# Mutations in a minibinder designed against dCMP deaminase

Target, dCMP deaminase: MNKKLENRCSWQEYFMRLCETVAERGTCDRAYVGAIIVNSENRIVSTGYNGSISGDKHCSEVGHEMRDGHCIRTIHAEQNALYYCAKEGISVKDCSIYVTHFPCLNCTKAIIQAGIKHIYYRTGYRIDEYAIKLLQSSNVLYTKL

Starting binder: DEEEFRFFQKLQREFEKIAKKNKGDSSEELKRKFQELAQDFVEKHGKNYTEEEIEDIVNYRLQ

Computed backbone of the complex, before any changes:
Amino acid sequence: MNKKLENRCSWQEYFMRLCETVAERGTCDRAYVGAIIVNSENRIVSTGYNGSISGDKHCSEVGHEMRDGHCIRTIHAEQNALYYCAKEGISVKDCSIYVTHFPCLNCTKAIIQAGIKHIYYRTGYRIDEYAIKLLQSSNVLYTKL
Amino acid sequence: DEEEFRFFQKLQREFEKIAKKNKGDSSEELKRKFQELAQDFVEKHGKNYTEEEIEDIVNYRLQ
């Protein structure tokens, strides 16, 4: 077997590396979060990064909009990836989502309701215990990579 | 793991205390306070996060 084939990364590692690359497009230095939605055929159907909604200004241009110690200007990577699918008529039913950081409660609810069945994440700095309860009761898998 | 989960829960509670005391702070002022706290908290608990990882932890709280 040639050396490149022997060093071929797993699908999960591949998609997480891509997810980290997507995060680099973020427009707010308060969150470099990337998300990728992948179907059962290992095709990427959507990507998203933390950024302002279309046509609005970025944090890098006008500063942060703060509420309760959080910047609220941007929409989360997970929501961007999901809303792209909604806008373009792309189903995410039974897909997996890769995300650089464990999703917040609101994003967790959106992921579950959209019909995604597996969350892969790299880091979990703020894991909401209620989000875990929702994932378990909805039979949505979550795996730290 | 469970230890790492509990570590971050405790750190997030400390972030909340700072945020409540400093509601008028700009994002940059709050970031400096979170970074100082996170650096001390990581060291105090014997964790080995890099400066870049600490910055990611702090920035993610400010998201």
């Amino acid at each position: 077997m040639n050396k490149k084939l022997e060093n071929r990364c797993s699908w999960q590692e591949y998609f997480m590396r891509l997810c980290e690359t997507v995060a680099e497009r973020g427009t707010c230095d308060r969150a470099y979060v990337g998300a990728i939605i992948v179907n059962s055929e290992n095709r990427i159907v959507s990507t998203g990064y933390n950024g302002s909604i279309s046509g609005d200004k970025h944090c890098s241009e006008v500063g942060h909009e703060m509420r309760d110690g959080h910047c609220i200007r941007t929409i989360h990577a997970e929501q961007n990836a999901l809303y792209y699918c909604a806008k373009e008529g792309i189903s995410v039913k039974d897909c997996s989502i890769y995300v650089t950081h464990f999703p917040c409660l609101n994003c967790t609810k959106a992921i579950i309701q959209a019909g995604i069945k597996h969350i892969y994440y790299r880091t979990g700095y703020r894991i909401d215990e209620y989000a875990i309860k929702l994932l378990q009761s909805s039979n949505v898998l979550y795996t730290k990579l | 793991d469970e230890e790492e989960f509990r570590f971050f829960q405790k750190l997030q509670r400390e972030f909340e205390k700072i945020a409540k005391k400093n509601k008028g702070d700009s994002s940059e002022e709050l970031k400096r306070k979170f970074q100082e706290l996170a650096q001390d908290f990581v060291e105090k608990h014997g964790k080995n996060y890099t400066e870049e990882e600490i910055e990611d932890i702090v920035n993610y709280r400010l998201q």

The binder has three helices. Helix 1 lies against target residues 125–129 and K144, and helix 2 meets target R30 and the loop spanning H64 to G69. Helix 3 and the final residue reach target R30, H70, C71, H101 and Y125.

All structures and changes in binding here are computed, not measured. Each trial mutates the parent, the best binder so far.

## E4A+F5W+D56E

Relative to the parent, E4A+F5W+D56E is predicted to make a much poorer binder. Alanine cannot keep binder E4's salt bridge to target K144, tryptophan adds bulk where F5 meets target I127 and E129, and glutamate lengthens D56, which hydrogen-bonds to target H101 and Y125. The variant has no reliable bound structure, so the cause is unresolved.

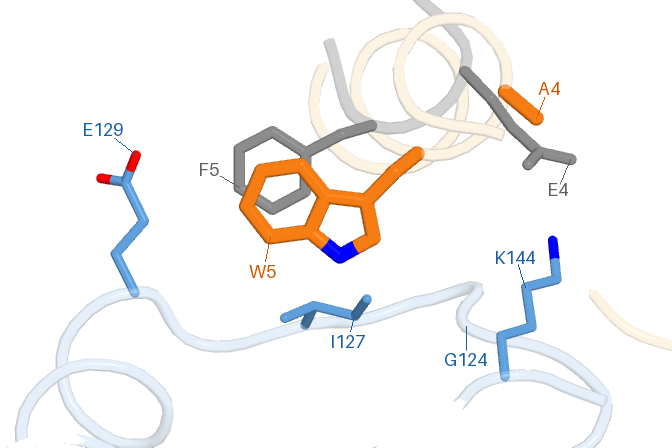
F5W and E4A near target I127, E129 and K144, overlaid on the parent's pose, with old side chains gray, new ones orange and target residues blue. Dashes in these pictures mark polar contacts in a single prediction; only those that persist from model to model count as bonds in the text.

## D56E+R61M

For binding to the target, D56E+R61M is predicted to be detrimental. Binder R61 hydrogen-bonds to target H70 and the G69 backbone, which methionine's nonpolar side chain cannot do. This may explain the loss, but the pose is uncertain and D56E could contribute.

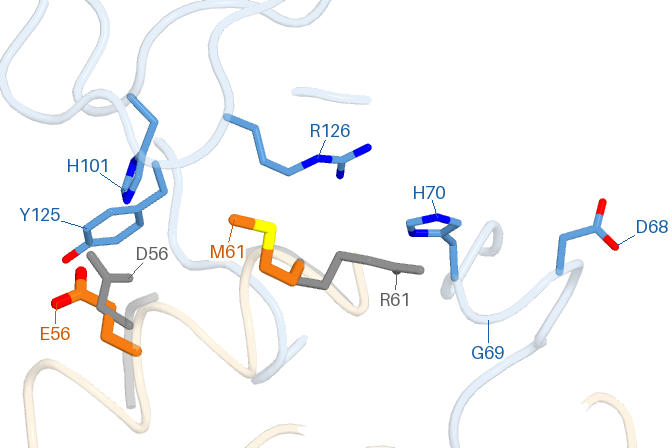
R61M and D56E with target G69, H70, H101 and Y125.

## L30E+E53N+R61K

The binder bearing L30E+E53N+R61K is expected to engage the target far less tightly than the parent does. Binder L30 rests against target G69, while E53 only grazes target Y125. Charge at the leucine contact could be costly, as could exchanging arginine's branched hydrogen-bonding group for a single amine. No dependable model distinguishes these possibilities.

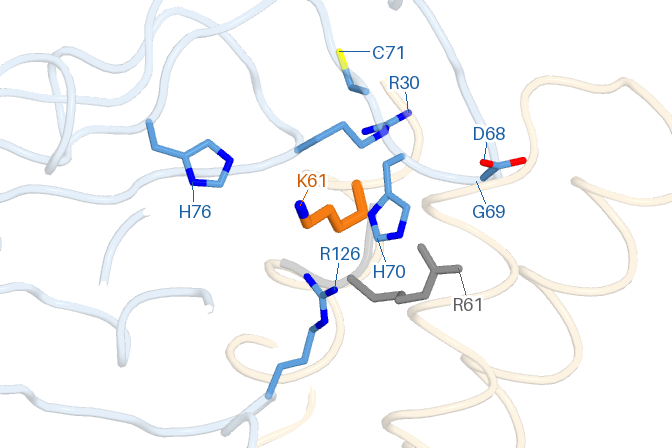
R61K overlaid on the parent's pose, near target G69, H70 and R126.

## E4T+F5W

In the predictions, the E4T+F5W variant looks like a worse binder than the parent. Its placement is unclear, but it again removes the charge that pairs with target K144 and enlarges the ring beside target I127. Either change could be responsible.

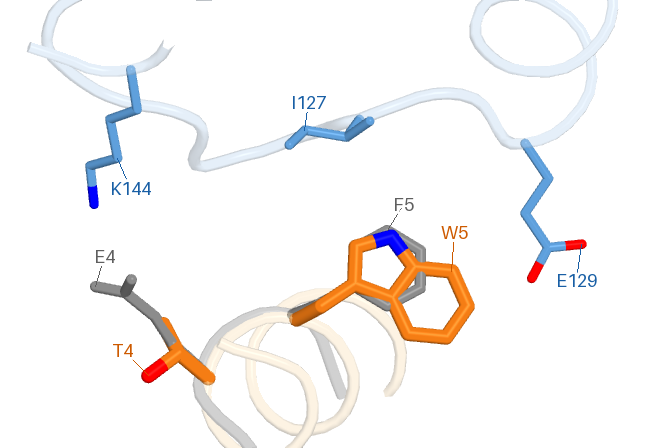
F5W and E4T with target I127, E129 and K144.

## Q12H+L62Q

Given Q12H+L62Q, the variant is expected to fall far short of the parent in binding. Binder Q12 hydrogen-bonds to the target Y125 backbone. Binder L62 leans on target R30 and forms a backbone hydrogen bond with target C71. Both replacements can in principle keep these bonds, so the contacts do not explain the loss, and no trustworthy pose emerges.

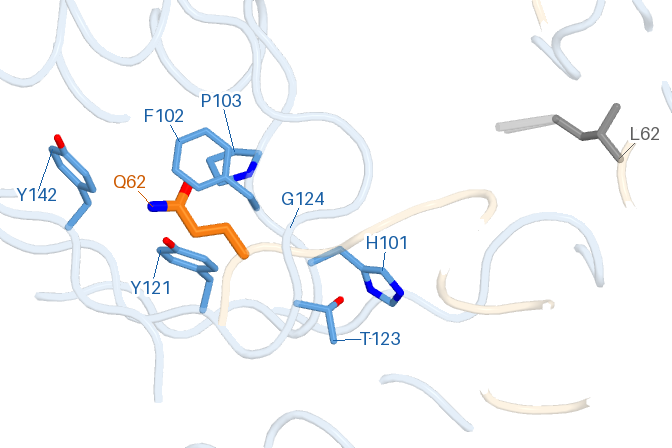
L62Q overlaid on the parent's pose, with target H101, F102 and Y121.

## Q12H+E28D+Y60I

In the Q12H+E28D+Y60I variant, the binder's predicted hold on the target is stronger. Binder H12 preserves glutamine's bond to the target Y125 backbone and its contact with R126. The shorter binder D28 keeps the salt bridge to target R30 while no longer sitting close to the like-charged target D29, which plausibly relieves repulsion.

Binder I60 still touches target H101 and R126, but gives up tyrosine's contacts with V33 and Y125 and its hydrogen bonds to the R30 and F102 backbones. Nearby, binder D56 loses its bond to target Y125, and binder R61 gains one to the target D68 backbone. No single mutation can be credited, and all three carry forward into the new parent.

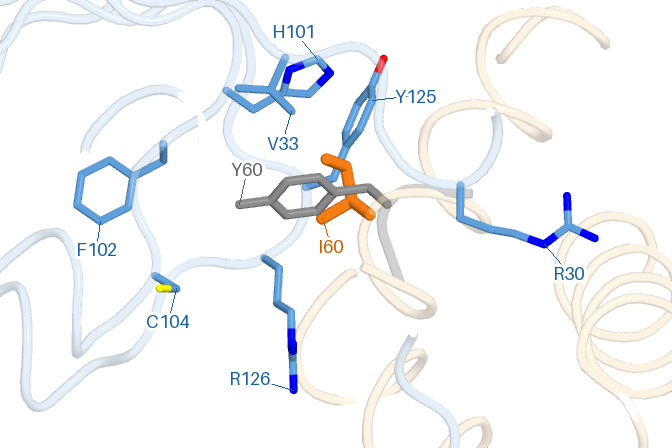
Y60I among target R30, V33, H101, Y125 and R126.

## E4K+Q9M+L62I

Compared with this parent, E4K+Q9M+L62I makes a much poorer predicted binder, with no well-defined pose. Lysine reverses the binder charge facing target K144, and methionine removes the amide with which binder Q9 bonds to target E129. Isoleucine moves the branch point of binder L62, beside target R30, closer to the backbone. Any of these could contribute.

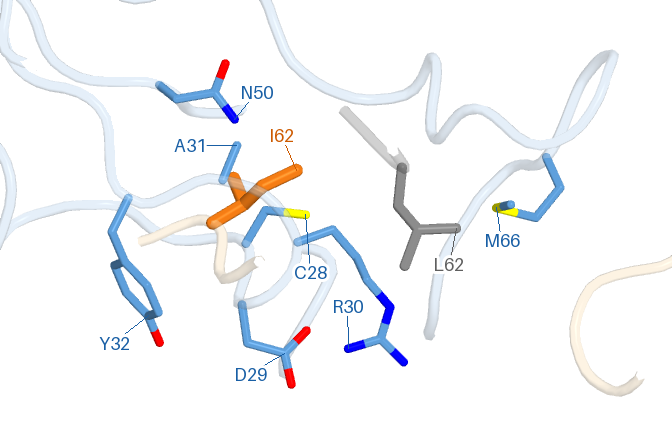
L62I overlaid on the parent's pose, near target R30, A31 and M66.

## F8L+I57V+L62N

F8L+I57V+L62N is computed to be strongly detrimental to binding. Binder F8 and I57 both lie against target Y125, so shrinking them may leave its ring poorly covered. Asparagine also makes binder position 62 polar. Without a reliable complex, these explanations remain inferences.

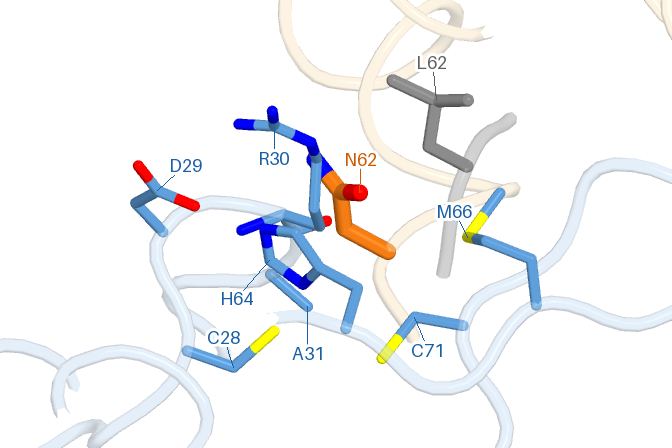
L62N overlaid on the parent's pose, near target R30, M66 and C71.

## E4F+I57M

The binder bearing E4F+I57M is predicted to engage the target much less tightly than the parent. Phenylalanine cannot form an ion pair with target K144, and flexible methionine may fit target Y125 less well than branched isoleucine. The new contacts cannot be modelled with confidence.

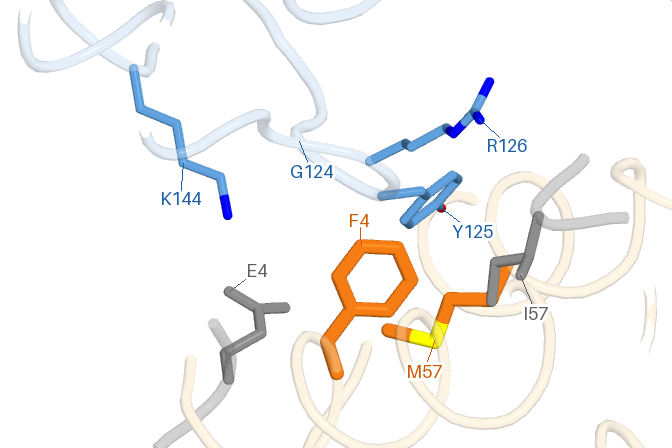
E4F and I57M overlaid on the parent's pose, with target Y125 and K144.

## K31H+L62G

The K31H+L62G variant looks far worse than the parent in predicted binding, and its position is unresolved. Histidine should ease the repulsion between binder K31 and target R30, though it also alters their packing. Glycine removes the binder L62 side chain and may loosen the backbone that bonds to target C71.

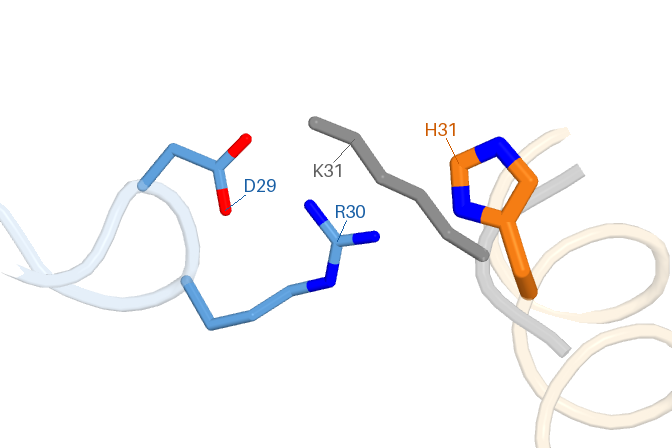
K31H overlaid on the parent's pose, beside target D29 and R30.

## D56E+R61N

Given D56E+R61N, the variant is expected to surpass the parent by a wide margin. Binder E56 keeps the hydrogen bond to target H101 and the contact with Y125. Binder N61 retains its backbone bond to target H70 but gives up arginine's other bonds to D68, G69 and H70. Instead, it bonds to the target Y125 backbone and rests against R126, where arginine had placed a like charge. A short, neutral amide therefore appears well suited here, although the mutations are not tested separately.

Helix 1 contacts also change. Binder F5 trades target E129 for I132 and Y142, and binder F8 gains target G124. The binder E4 salt bridge to target K144 and the binder Q9 bond to target E129 are lost, so neither seems essential. Both mutations carry forward.

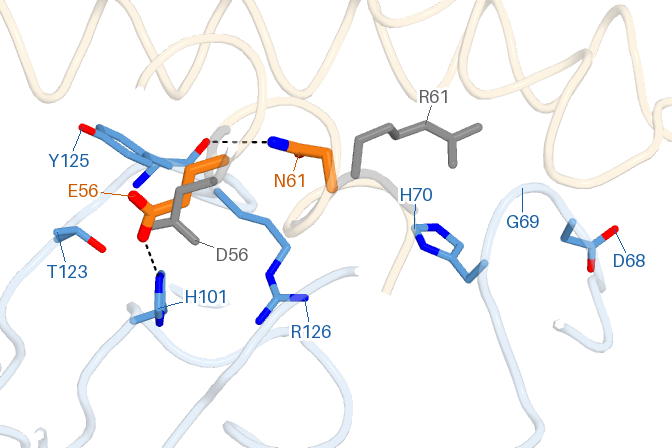
R61N and D56E with target H70, H101, Y125 and R126.

## S27Y+Q63L

With S27Y+Q63L, the binder's predicted hold on the target is about unchanged, and the parent is retained. Binder Y27 replaces serine's hydrogen bond to target R30 with packing against R30 and H64, and still touches M66. Binder L63 exchanges target H76 for A31 while keeping the backbone bond to H70. Gains and losses may roughly cancel.

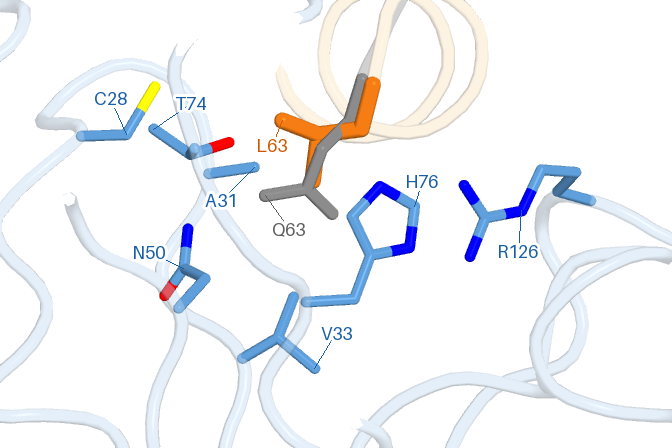
Q63L near target A31, N50 and H76.

## F8M+L62Q

Relative to the parent, F8M+L62Q is predicted to make a much poorer binder. Methionine removes the flat ring that binder F8 sets against target G124 and Y125. Binder L62 now contacts the target only through its backbone, so glutamine's role is unclear. The variant yields no credible pose.

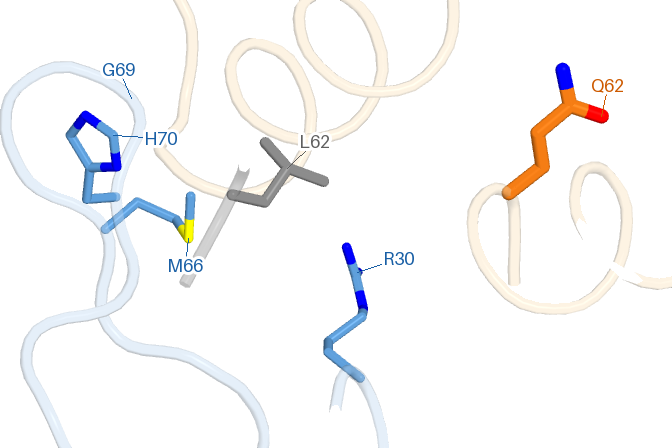
L62Q overlaid on the parent's pose, near target R30, M66 and H70.

## F5Q+R13K+E16R

For binding, F5Q+R13K+E16R is predicted to be highly detrimental. Polar glutamine is probably a poor match for target I127, I132 and Y142, which surround binder F5. Lysine keeps the charge that binder R13 pairs with target E129, whereas arginine reverses the charge of binder E16, a hydrogen-bond partner of target H70. The binding mode is uncertain, and the effects cannot be separated.

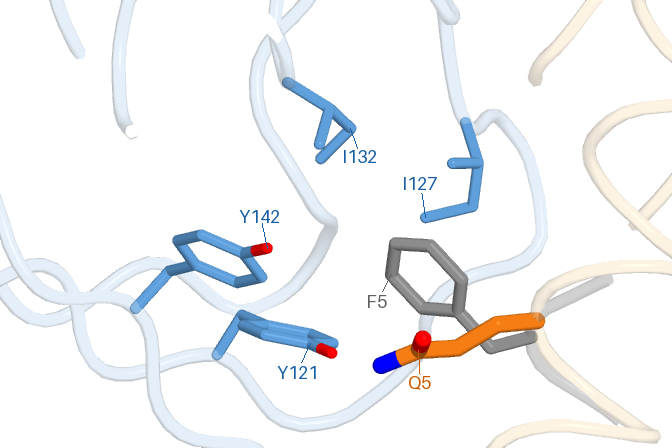
F5Q overlaid on the parent's pose, among target I127, I132 and Y142.

## F34Y+N59A+L62Q

The binder bearing F34Y+N59A+L62Q is expected to engage the target about as tightly as the parent, which is retained. Binder Y34 brushes target G69, where phenylalanine made no steady contact. Binder A59 loses asparagine's bond to the target R30 backbone but touches R30 and A31. Binder Q62 keeps the backbone bond to target C71 and adds contact with M66. Glutamine is thus tolerated at position 62, at least in this combination.

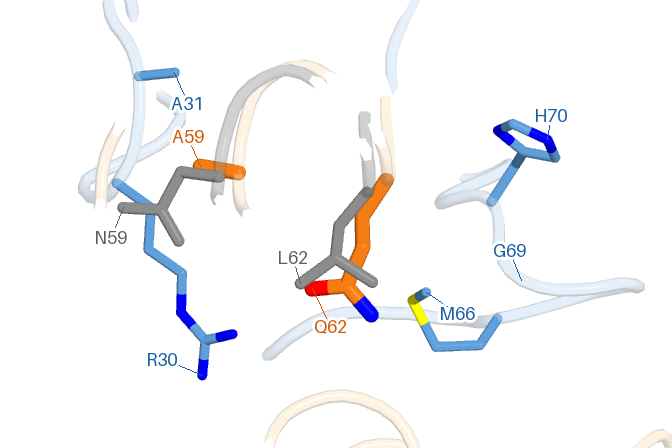
L62Q and N59A with target R30, A31 and M66.

## K31N+L62Q

The K31N+L62Q variant looks like a far worse predicted binder than the parent, with no dependable bound structure. Asparagine removes a positive binder charge near target R30, and glutamine is accommodated in the preceding trial, so the contacts do not account for this result.

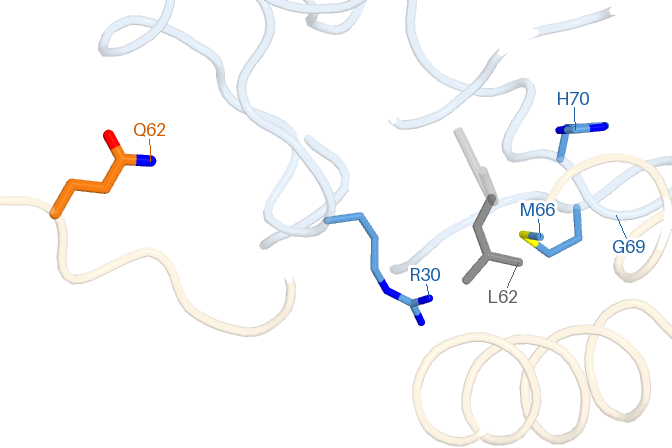
L62Q overlaid on the parent's pose, beside target R30, M66 and G69.

## The final design

The best design overall carries Q12H+E28D+D56E+Y60I+R61N. It is predicted to bind far better than the starting binder, and its interface is modelled with confidence.

Final binder: DEEEFRFFQKLHREFEKIAKKNKGDSSDELKRKFQELAQDFVEKHGKNYTEEEIEEIVNINLQ

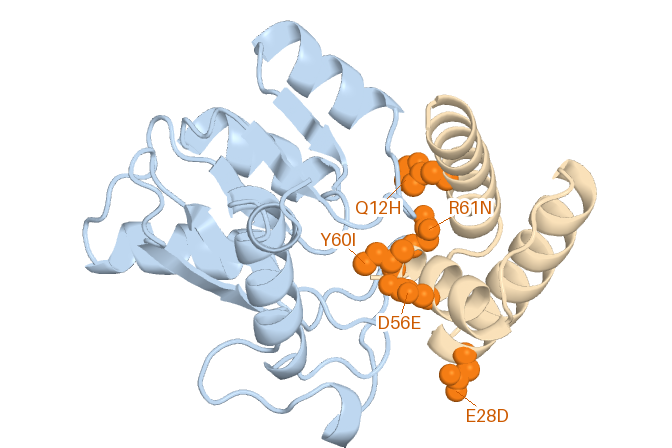
The final complex, with the target pale blue, the binder pale orange and side chains that differ from the start as orange spheres.

## What the target wants from a binder

The predictions favor nonpolar coverage of the target's Y125–I132 region. Binder F5 meets target I127, I132 and Y142, while binder F8, I57 and I60 gather around target Y125. Phenylalanine is favored at positions 5 and 8 and isoleucine at 57, since every variant replacing one of them fares worse, though always alongside other mutations.

The favored polar contacts pair binder D28 with target R30, binder R13 with target E129, binder E16 with target H70, and binder E56 with target H101. A short, neutral amide suits binder position 61, next to target R126. Binder residues 61–63 should keep their backbone bonds to target H70 and C71, while positions 27, 59 and 63 appear more tolerant of different side chains.

The predictions argue against placing an acid close to target D29 or a long cation beside target R126. Removing a like charge is no guarantee, however, as both variants replacing binder K31 fare much worse. Each also changes L62, where leucine remains the safer choice because only one combination tolerates its replacement.